Scientist: The target is a response regulator from Spirulina, possibly just one domain of it, and the binder is a 76-residue minibinder.

Target sequence: MKRRILLIDDDADVRSVVKLCLEMSQDWFVQAASSGMEGCAIAAHHPFDAILLDVMMPDLDGIATLERLRQQPQTQTVPVIFLTAKDPTEYEVFQGYDVQGVLSKLIEPLQFAAQVATLLDWPL

Starting binder sequence: SEDEELLRKLRRYKRKLREMLEDGKTGSPEVLMFLEAARREVIAMPKNLTPEQRKEWDEVFALIEEAIAQSRRAQQ

This is the structural model for those sequences.
Amino acid sequence: MKRRILLIDDDADVRSVVKLCLEMSQDWFVQAASSGMEGCAIAAHHPFDAILLDVMMPDLDGIATLERLRQQPQTQTVPVIFLTAKDPTEYEVFQGYDVQGVLSKLIEPLQFAAQVATLLDWPL
Amino acid sequence: SEDEELLRKLRRYKRKLREMLEDGKTGSPEVLMFLEAARREVIAMPKNLTPEQRKEWDEVFALIEEAIAQSRRAQQ
């Protein structure tokens, strides 16, 4: 069975690159949403095995989006990974949130799927 | 087997690169960075490829070079 990942990021180039990296590296399905509101709506109607969530979005940021996802029954327990453009030395600011980890939006393209799988404890 | 796994990876690369070239979605700097990293990985793959793997490798490498060239033109 193909893993299903929801990607929530307002940057079209990031959505394209992340989807390409994951689907090229693994036989996964990535559905993208351009906003936290769109992401929550999609996730309310479709099951996902994980959510990759941009922290810095206009309108509804990634923190607020995470809070909504945790209040929706269908996504309440779906693992979330934050995506950020922040330098890795700054990742400690995200400690304490209900996420499986943090990854850079400045991705290492051929390692990105493995990084995701490691955080989710998925076999590759 | 490891041989079958590498062959599946190369065929997946080939399929996705063809899709990207057909769609013309090579114009962002982020895509160029991805393509350059993919080229480095493909170059670093094992040298002892089976004949079938080498055929797919050659096709993947050619597609990556074409995608990089298209991406660089789109950014001018």
């Amino acid at each position: 069975m193909k893993r299903r990942i929801l990607l929530i990021d307002d940057d079209a180039d990031v959505r394209s690159v992340v989807k390409l990296c994951l689907e090229m590296s693994q036989d996964w399905f990535v559905q993208a949403a351009s906003s936290g509101m769109e992401g929550c709506a999609i996730a309310a109607h479709h099951p996902f095995d994980a959510i990759l969530l941009d922290v810095m979005m206009p309108d509804l940021d990634g923190i607020a989006t995470l809070e909504r996802l945790r209040q929706q029954p269908q996504t309440q327990t779906v693992p979330v990974i934050f995506l950020t453009a922040k330098d890795p030395t700054e990742y400690e600011v995200f400690q304490g949130y209900d996420v499986q980890g943090v990854l850079s939006k400045l991705i290492e393209p051929l390692q990105f799927a493995a990084q995701v799988a490691t955080l989710l404890d998925w076999p590759l | 087997s490891e041989d079958e796994e590498l062959l599946r990876k190369l065929r997946r690369y080939k399929r996705k690169l063809r899709e990207m070239l057909e769609d013309g979605k090579t114009g962002s700097p982020e895509v160029l960075m991805f393509l350059e990293a993919a080229r480095r990985e493909v170059i670093a793959m094992p040298k002892n490829l089976t004949p079938e793997q080498r055929k797919e490798w050659d096709e993947v490498f050619a597609l990556i070079e074409e995608a990089i060239a298209q991406s660089r033109r789109a950014q001018q």

Where does it sit?

Colleague: On a hydrophobic patch formed by the target's helical V17, L20, C21 and M24 and its loop residue P109, flanked by acidic D13 and E23. The binder uses its first two helices and the loop between them. All structures and binding effects here are computed, not measured.

Scientist: Each variant mutates the best binder so far, the parent. Could R12L, Y13I and L17K weaken the interaction?

Colleague: Yes, they likely weaken it. All three original helix 1 residues lie against target M24, and R12 also hydrogen-bonds to the backbone of target M24 and S25, which leucine's side chain cannot do. No reliable pose emerges.

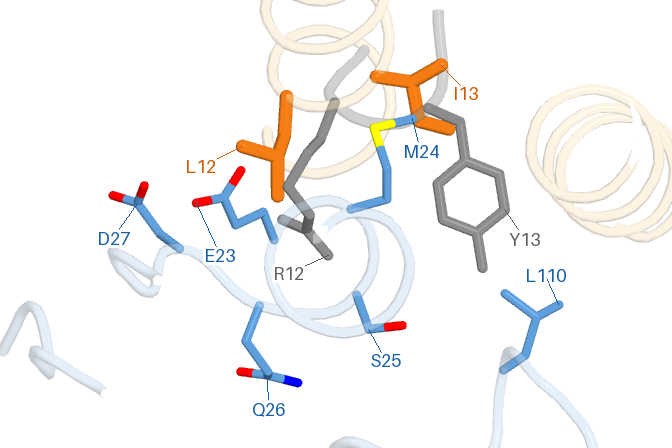
R12L and Y13I near target M24, S25 and Q26, with old side chains gray, new ones orange and target residues blue. Dashes in these pictures mark polar contacts in a single prediction; the text goes by what most predictions agree on, which may be fewer bonds.

Scientist: Do Y13R, P46I and Q70E improve complementarity?

Colleague: No, predicted binding worsens, and the placement becomes uncertain. Only Y13 has a steady contact in the parent, so a charge beside target M24 may be responsible, though changing loop residue P46 could also disturb the binder.

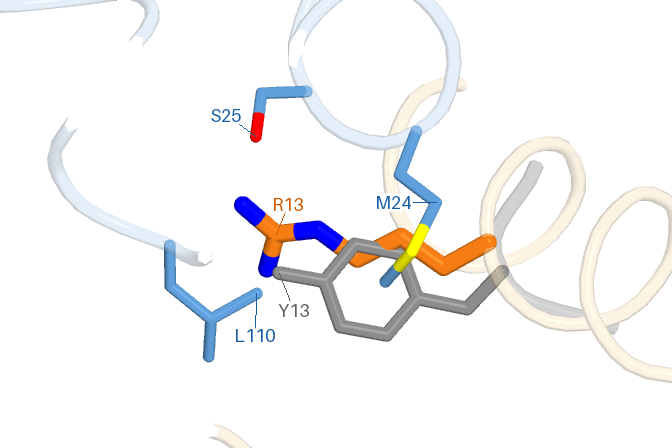
Y13R near target M24, S25 and L110.

Scientist: What's the effect of E30I with A38L?

Colleague: Positive, and strongly so in the prediction. On helix 2, I30 keeps the contact with target V17 while removing a negative charge beside target D13. L38 reaches target M24, where alanine had no steady contact. Less repulsion and more hydrophobic burial may both help. This variant becomes the parent.

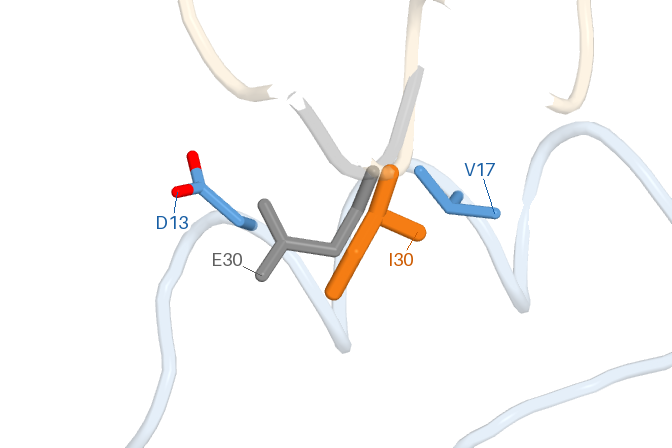
E30I beside target D13 and V17.

Scientist: How would you classify K25S with S28N?

Colleague: Affinity-reducing, as modelled. In the binder's loop, S25 gives up a faint contact with target S16, while N28 touches target V17 as well as D13. Binder V31 shifts from target V17 to L20, and binder R12 and A37 lose packing, suggesting a less snug fit.

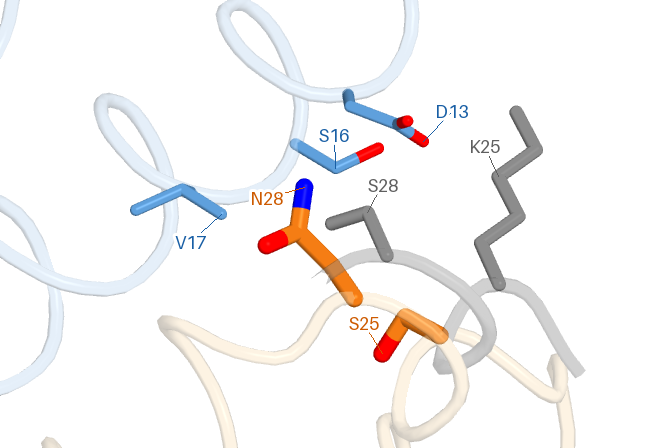
S28N and K25S near target D13, S16 and V17.

Scientist: Is complex formation favoured or disfavoured by Y13F and L38E?

Colleague: Strongly disfavoured in the prediction, with no dependable pose. Both positions meet target M24 in the parent. Phenylalanine only drops a hydroxyl, so I suspect glutamate, whose charge is costly to bury against methionine.

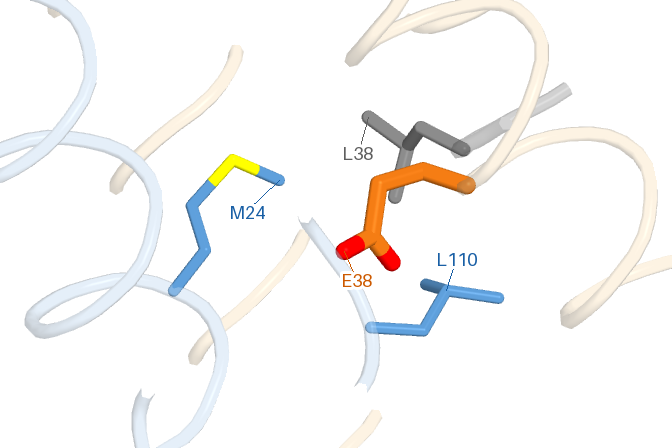
L38E near target M24 and L110.

Scientist: How do V31L, F34I and L38D alter recognition?

Colleague: Predicted recognition worsens greatly, and no pose is convincing. In the parent, V31 meets target V17, F34 spans target L20, C21, M24 and P109, and L38 meets M24. Removing the ring and adding a charge probably spoils this hydrophobic core.

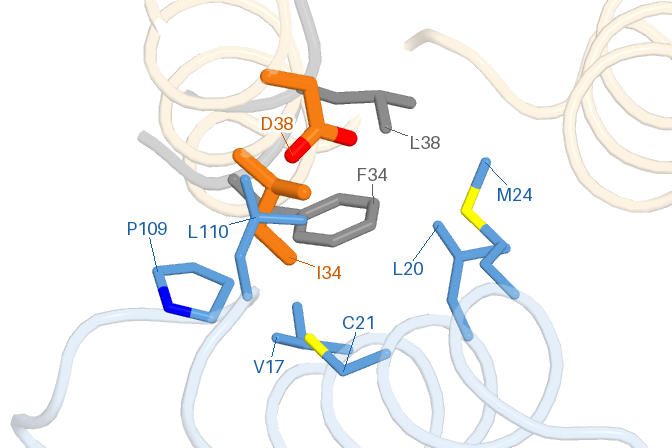
F34I and L38D near target L20, C21, M24 and P109.

Scientist: Could R12E, K25R and F34M weaken the interaction?

Colleague: Yes, likely by a lot, and the binder has no trustworthy placement. Glutamate cannot donate R12's hydrogen bond to the target M24 backbone, and flexible methionine may cover the patch less well than F34's ring. K25 only grazes target S16, so it seems less involved.

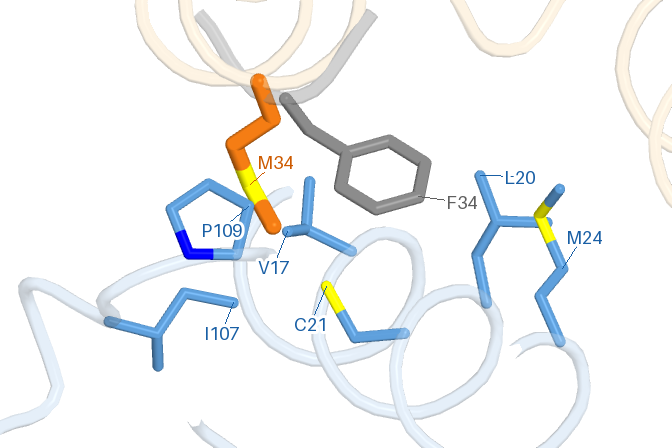
F34M, overlaid on the parent's pose, near target L20, C21, M24 and P109.

Scientist: Do I30E and S71A improve complementarity?

Colleague: No, computed binding worsens. E30 still touches target V17 but brings back the like charge beside target D13, and binder V31 loses V17. Position 71 has no steady contact either way, which points toward repulsion at position 30.

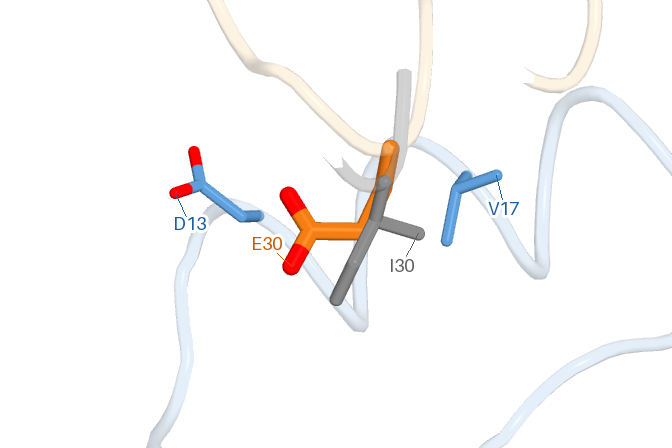
I30E beside target D13 and V17.

Scientist: What's the effect of I30L with L38P?

Colleague: Negative, sharply so in the model, with no settled pose. Leucine is a modest change against target V17. Proline, lacking a backbone NH, probably distorts helix 2 where L38 meets target M24.

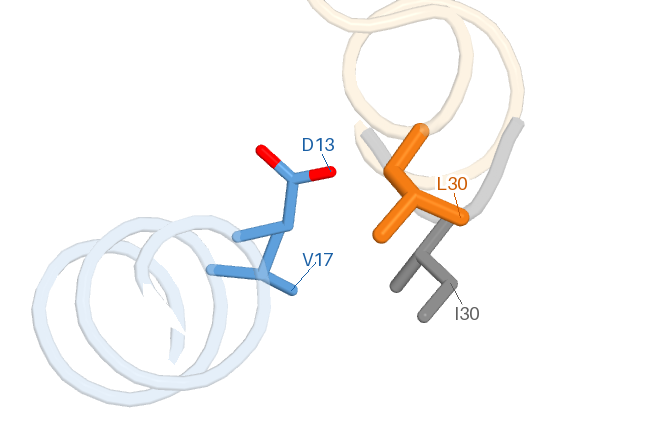
I30L near target D13 and V17.

Scientist: How would you classify K16L with K25R?

Colleague: Predicted to be affinity-reducing. On helix 1, L16 still lies against target E23 and M24 but cannot form lysine's salt bridge with E23. R25 just brushes target S16, as lysine does, so the missing charge pair is the likelier cause.

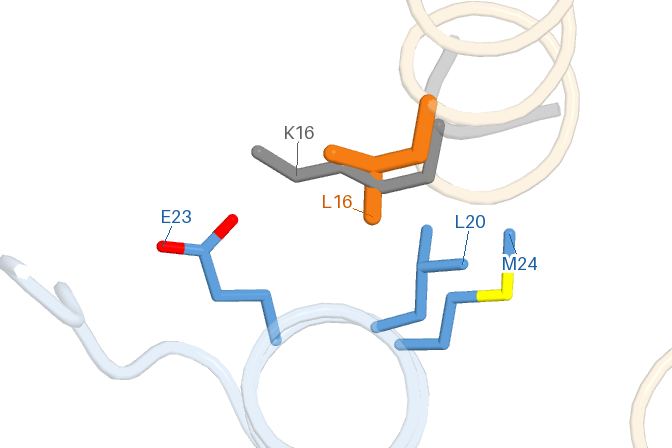
K16L near target L20, E23 and M24.

Scientist: Do I30W and E41Y favour or disfavour complex formation?

Colleague: They are expected to disfavour it heavily. In the parent, I30 meets target V17 and E41, further along helix 2, meets target L110. Two large rings may crowd those spots, but without a credible pose that is a guess.

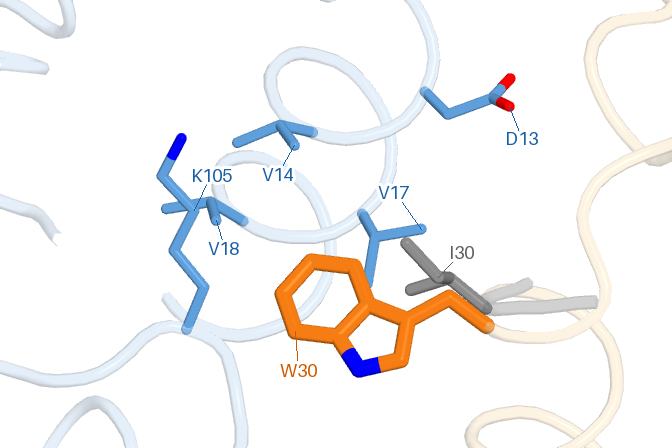
I30W near target D13, V14 and V17.

Scientist: How do S28Q and E41D alter recognition?

Colleague: Modelled recognition worsens. Q28 gains a hydrogen bond to target D13, but the shorter D41 hardly reaches target L110, and binder V31 loses target V17. The new bond apparently doesn't repay the lost packing.

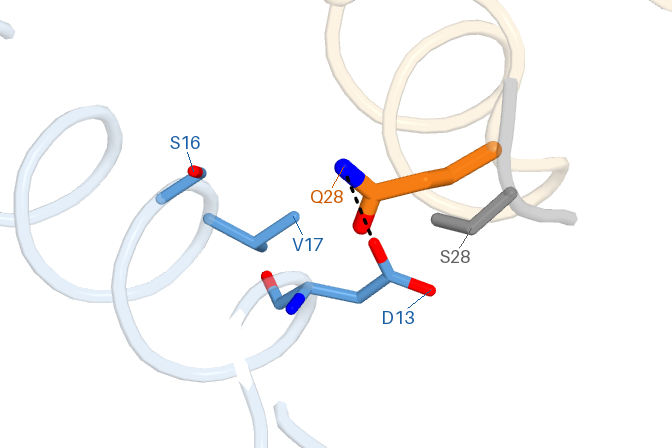
S28Q near target D13, S16 and V17.

Scientist: Could Y13Q and M33A weaken the interaction?

Colleague: Unlikely; they should strengthen it considerably. Q13 still rests on target M24, and position 33 on helix 2 has no steady contact before or after, so their own contacts don't explain it. The smaller side chains may let the binder reseat: I30 gains target D13, F34 trades target M24 for V17, and L38 gains target P109, although R12 loses its backbone hydrogen bond. This is the new parent.

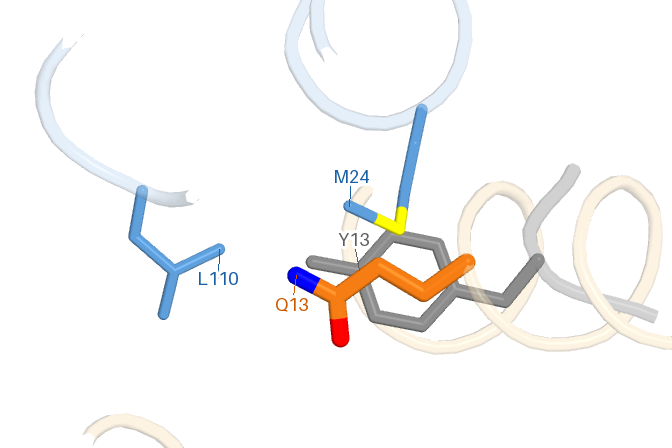
Y13Q near target M24 and L110.

Scientist: Do K16H and L38I improve complementarity?

Colleague: No, predicted binding is far worse. Histidine, shorter and mostly uncharged, keeps the packing but loses the salt bridge to target E23. I38 retains target M24 but loses P109 and L110, perhaps because it branches nearer the backbone. Binder L17 and F34 pick up M24, evidently without compensating.

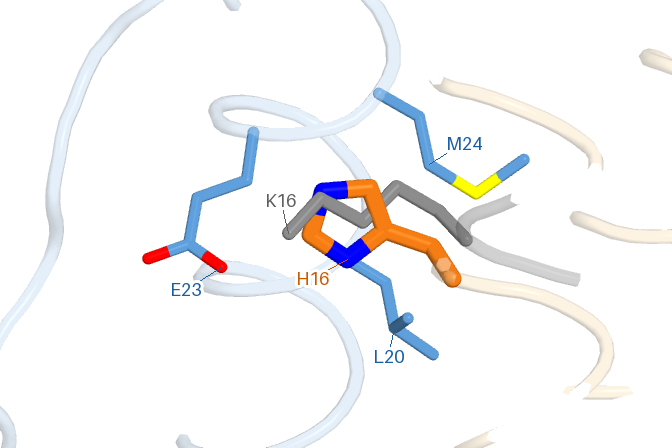
K16H near target L20, E23 and M24.

Scientist: What's the effect of I30E with A44E?

Colleague: Negative, by prediction. I30's packing on target D13 and V17 gives way to a carboxylate near both target D11 and D13. Position 44 makes no steady contact, so repulsion again looks likely.

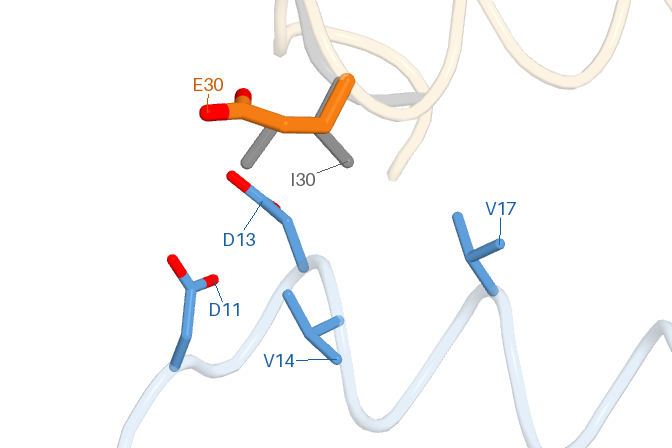
I30E near target D11, D13 and V17.

Scientist: How would you classify L17W with E41V?

Colleague: Strongly affinity-reducing in the calculation, with no clear placement. Binder L17 has no steady target contact in this parent, so tryptophan might disrupt the binder's own packing. Valine removes a like charge near target E108, but lacks E41's reach to target P109 and L110 and cannot replace its hydrogen bond to the L110 backbone.

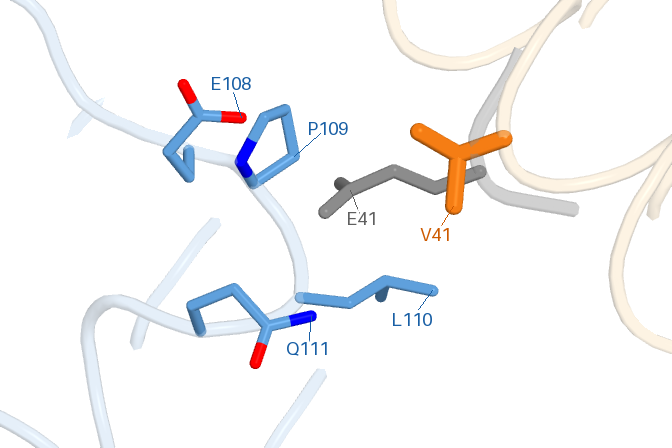
E41V, overlaid on the parent's pose, near target E108, P109 and L110.

Scientist: Is complex formation favoured or disfavoured by K9Q, E41Q and M45Q?

Colleague: Favoured, according to the model. Q41 loses target P109 but keeps the packing and backbone hydrogen bond at L110, and replaces repulsion from target E108 with hydrogen bonds to E108 and Q111. Q9 and Q45 only skim target M24 and L110, respectively. The neutral amide at 41 is the plausible source, though it isn't tried alone. All three carry forward.

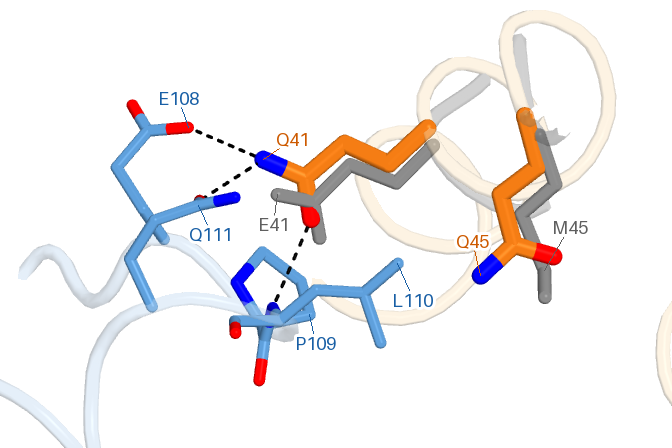
E41Q and M45Q near target E108, L110 and Q111.

Scientist: How do I30P and L38E alter recognition?

Colleague: Recognition is predicted to worsen greatly, leaving no reliable pose. Proline replaces a side chain resting on target D13 and may strain helix 2, while glutamate puts a charge where L38 meets target M24, P109 and L110.

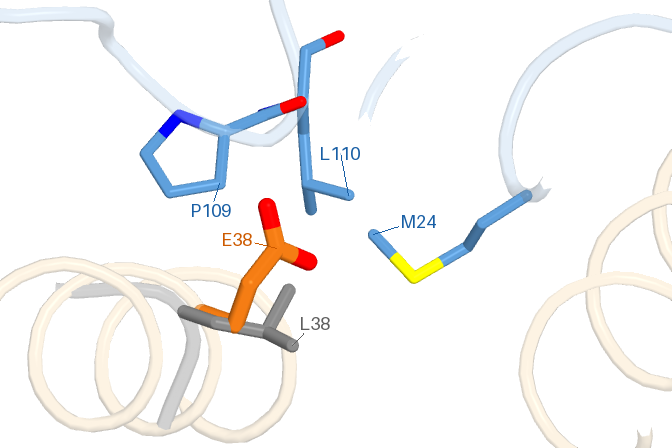
L38E, overlaid on the parent's pose, near target M24, P109 and L110.

Scientist: Which design comes out best overall?

Colleague: The one carrying K9Q, Y13Q, E30I, M33A, A38L, E41Q and M45Q. Its interface is confidently modelled, and it is predicted to bind far better than the start.

Final binder sequence: SEDEELLRQLRRQKRKLREMLEDGKTGSPIVLAFLEALRRQVIAQPKNLTPEQRKEWDEVFALIEEAIAQSRRAQQ

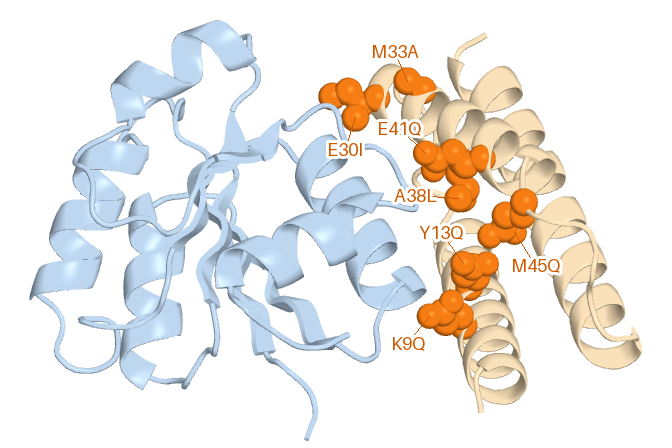
The final complex, with the target pale blue, the binder pale orange and side chains differing from the start as orange spheres.

Scientist: So what does this target want from a binder?

Colleague: The predictions favour a hydrophobic centre on helix 2: an aromatic F34 over target V17, L20, C21, I107 and P109, and L38 reaching target M24, P109 and L110, supported by V31 and A37. On helix 1, R12 and Q13 cover target M24, and M20 meets target L20.

Around the acidic rim, they favour positive K16 pairing with target E23, small S28 hydrogen-bonding to target D13, uncharged I30 beside it, and Q41 hydrogen-bonding to target E108, Q111 and the L110 backbone.

They argue against acids at binder positions 30 and 38, losing the lysine at 16 or the ring at 34, shortening residue 41, and placing prolines or extra bulky rings in helix 2. Since the mutations come in groups, each single-position preference remains an inference.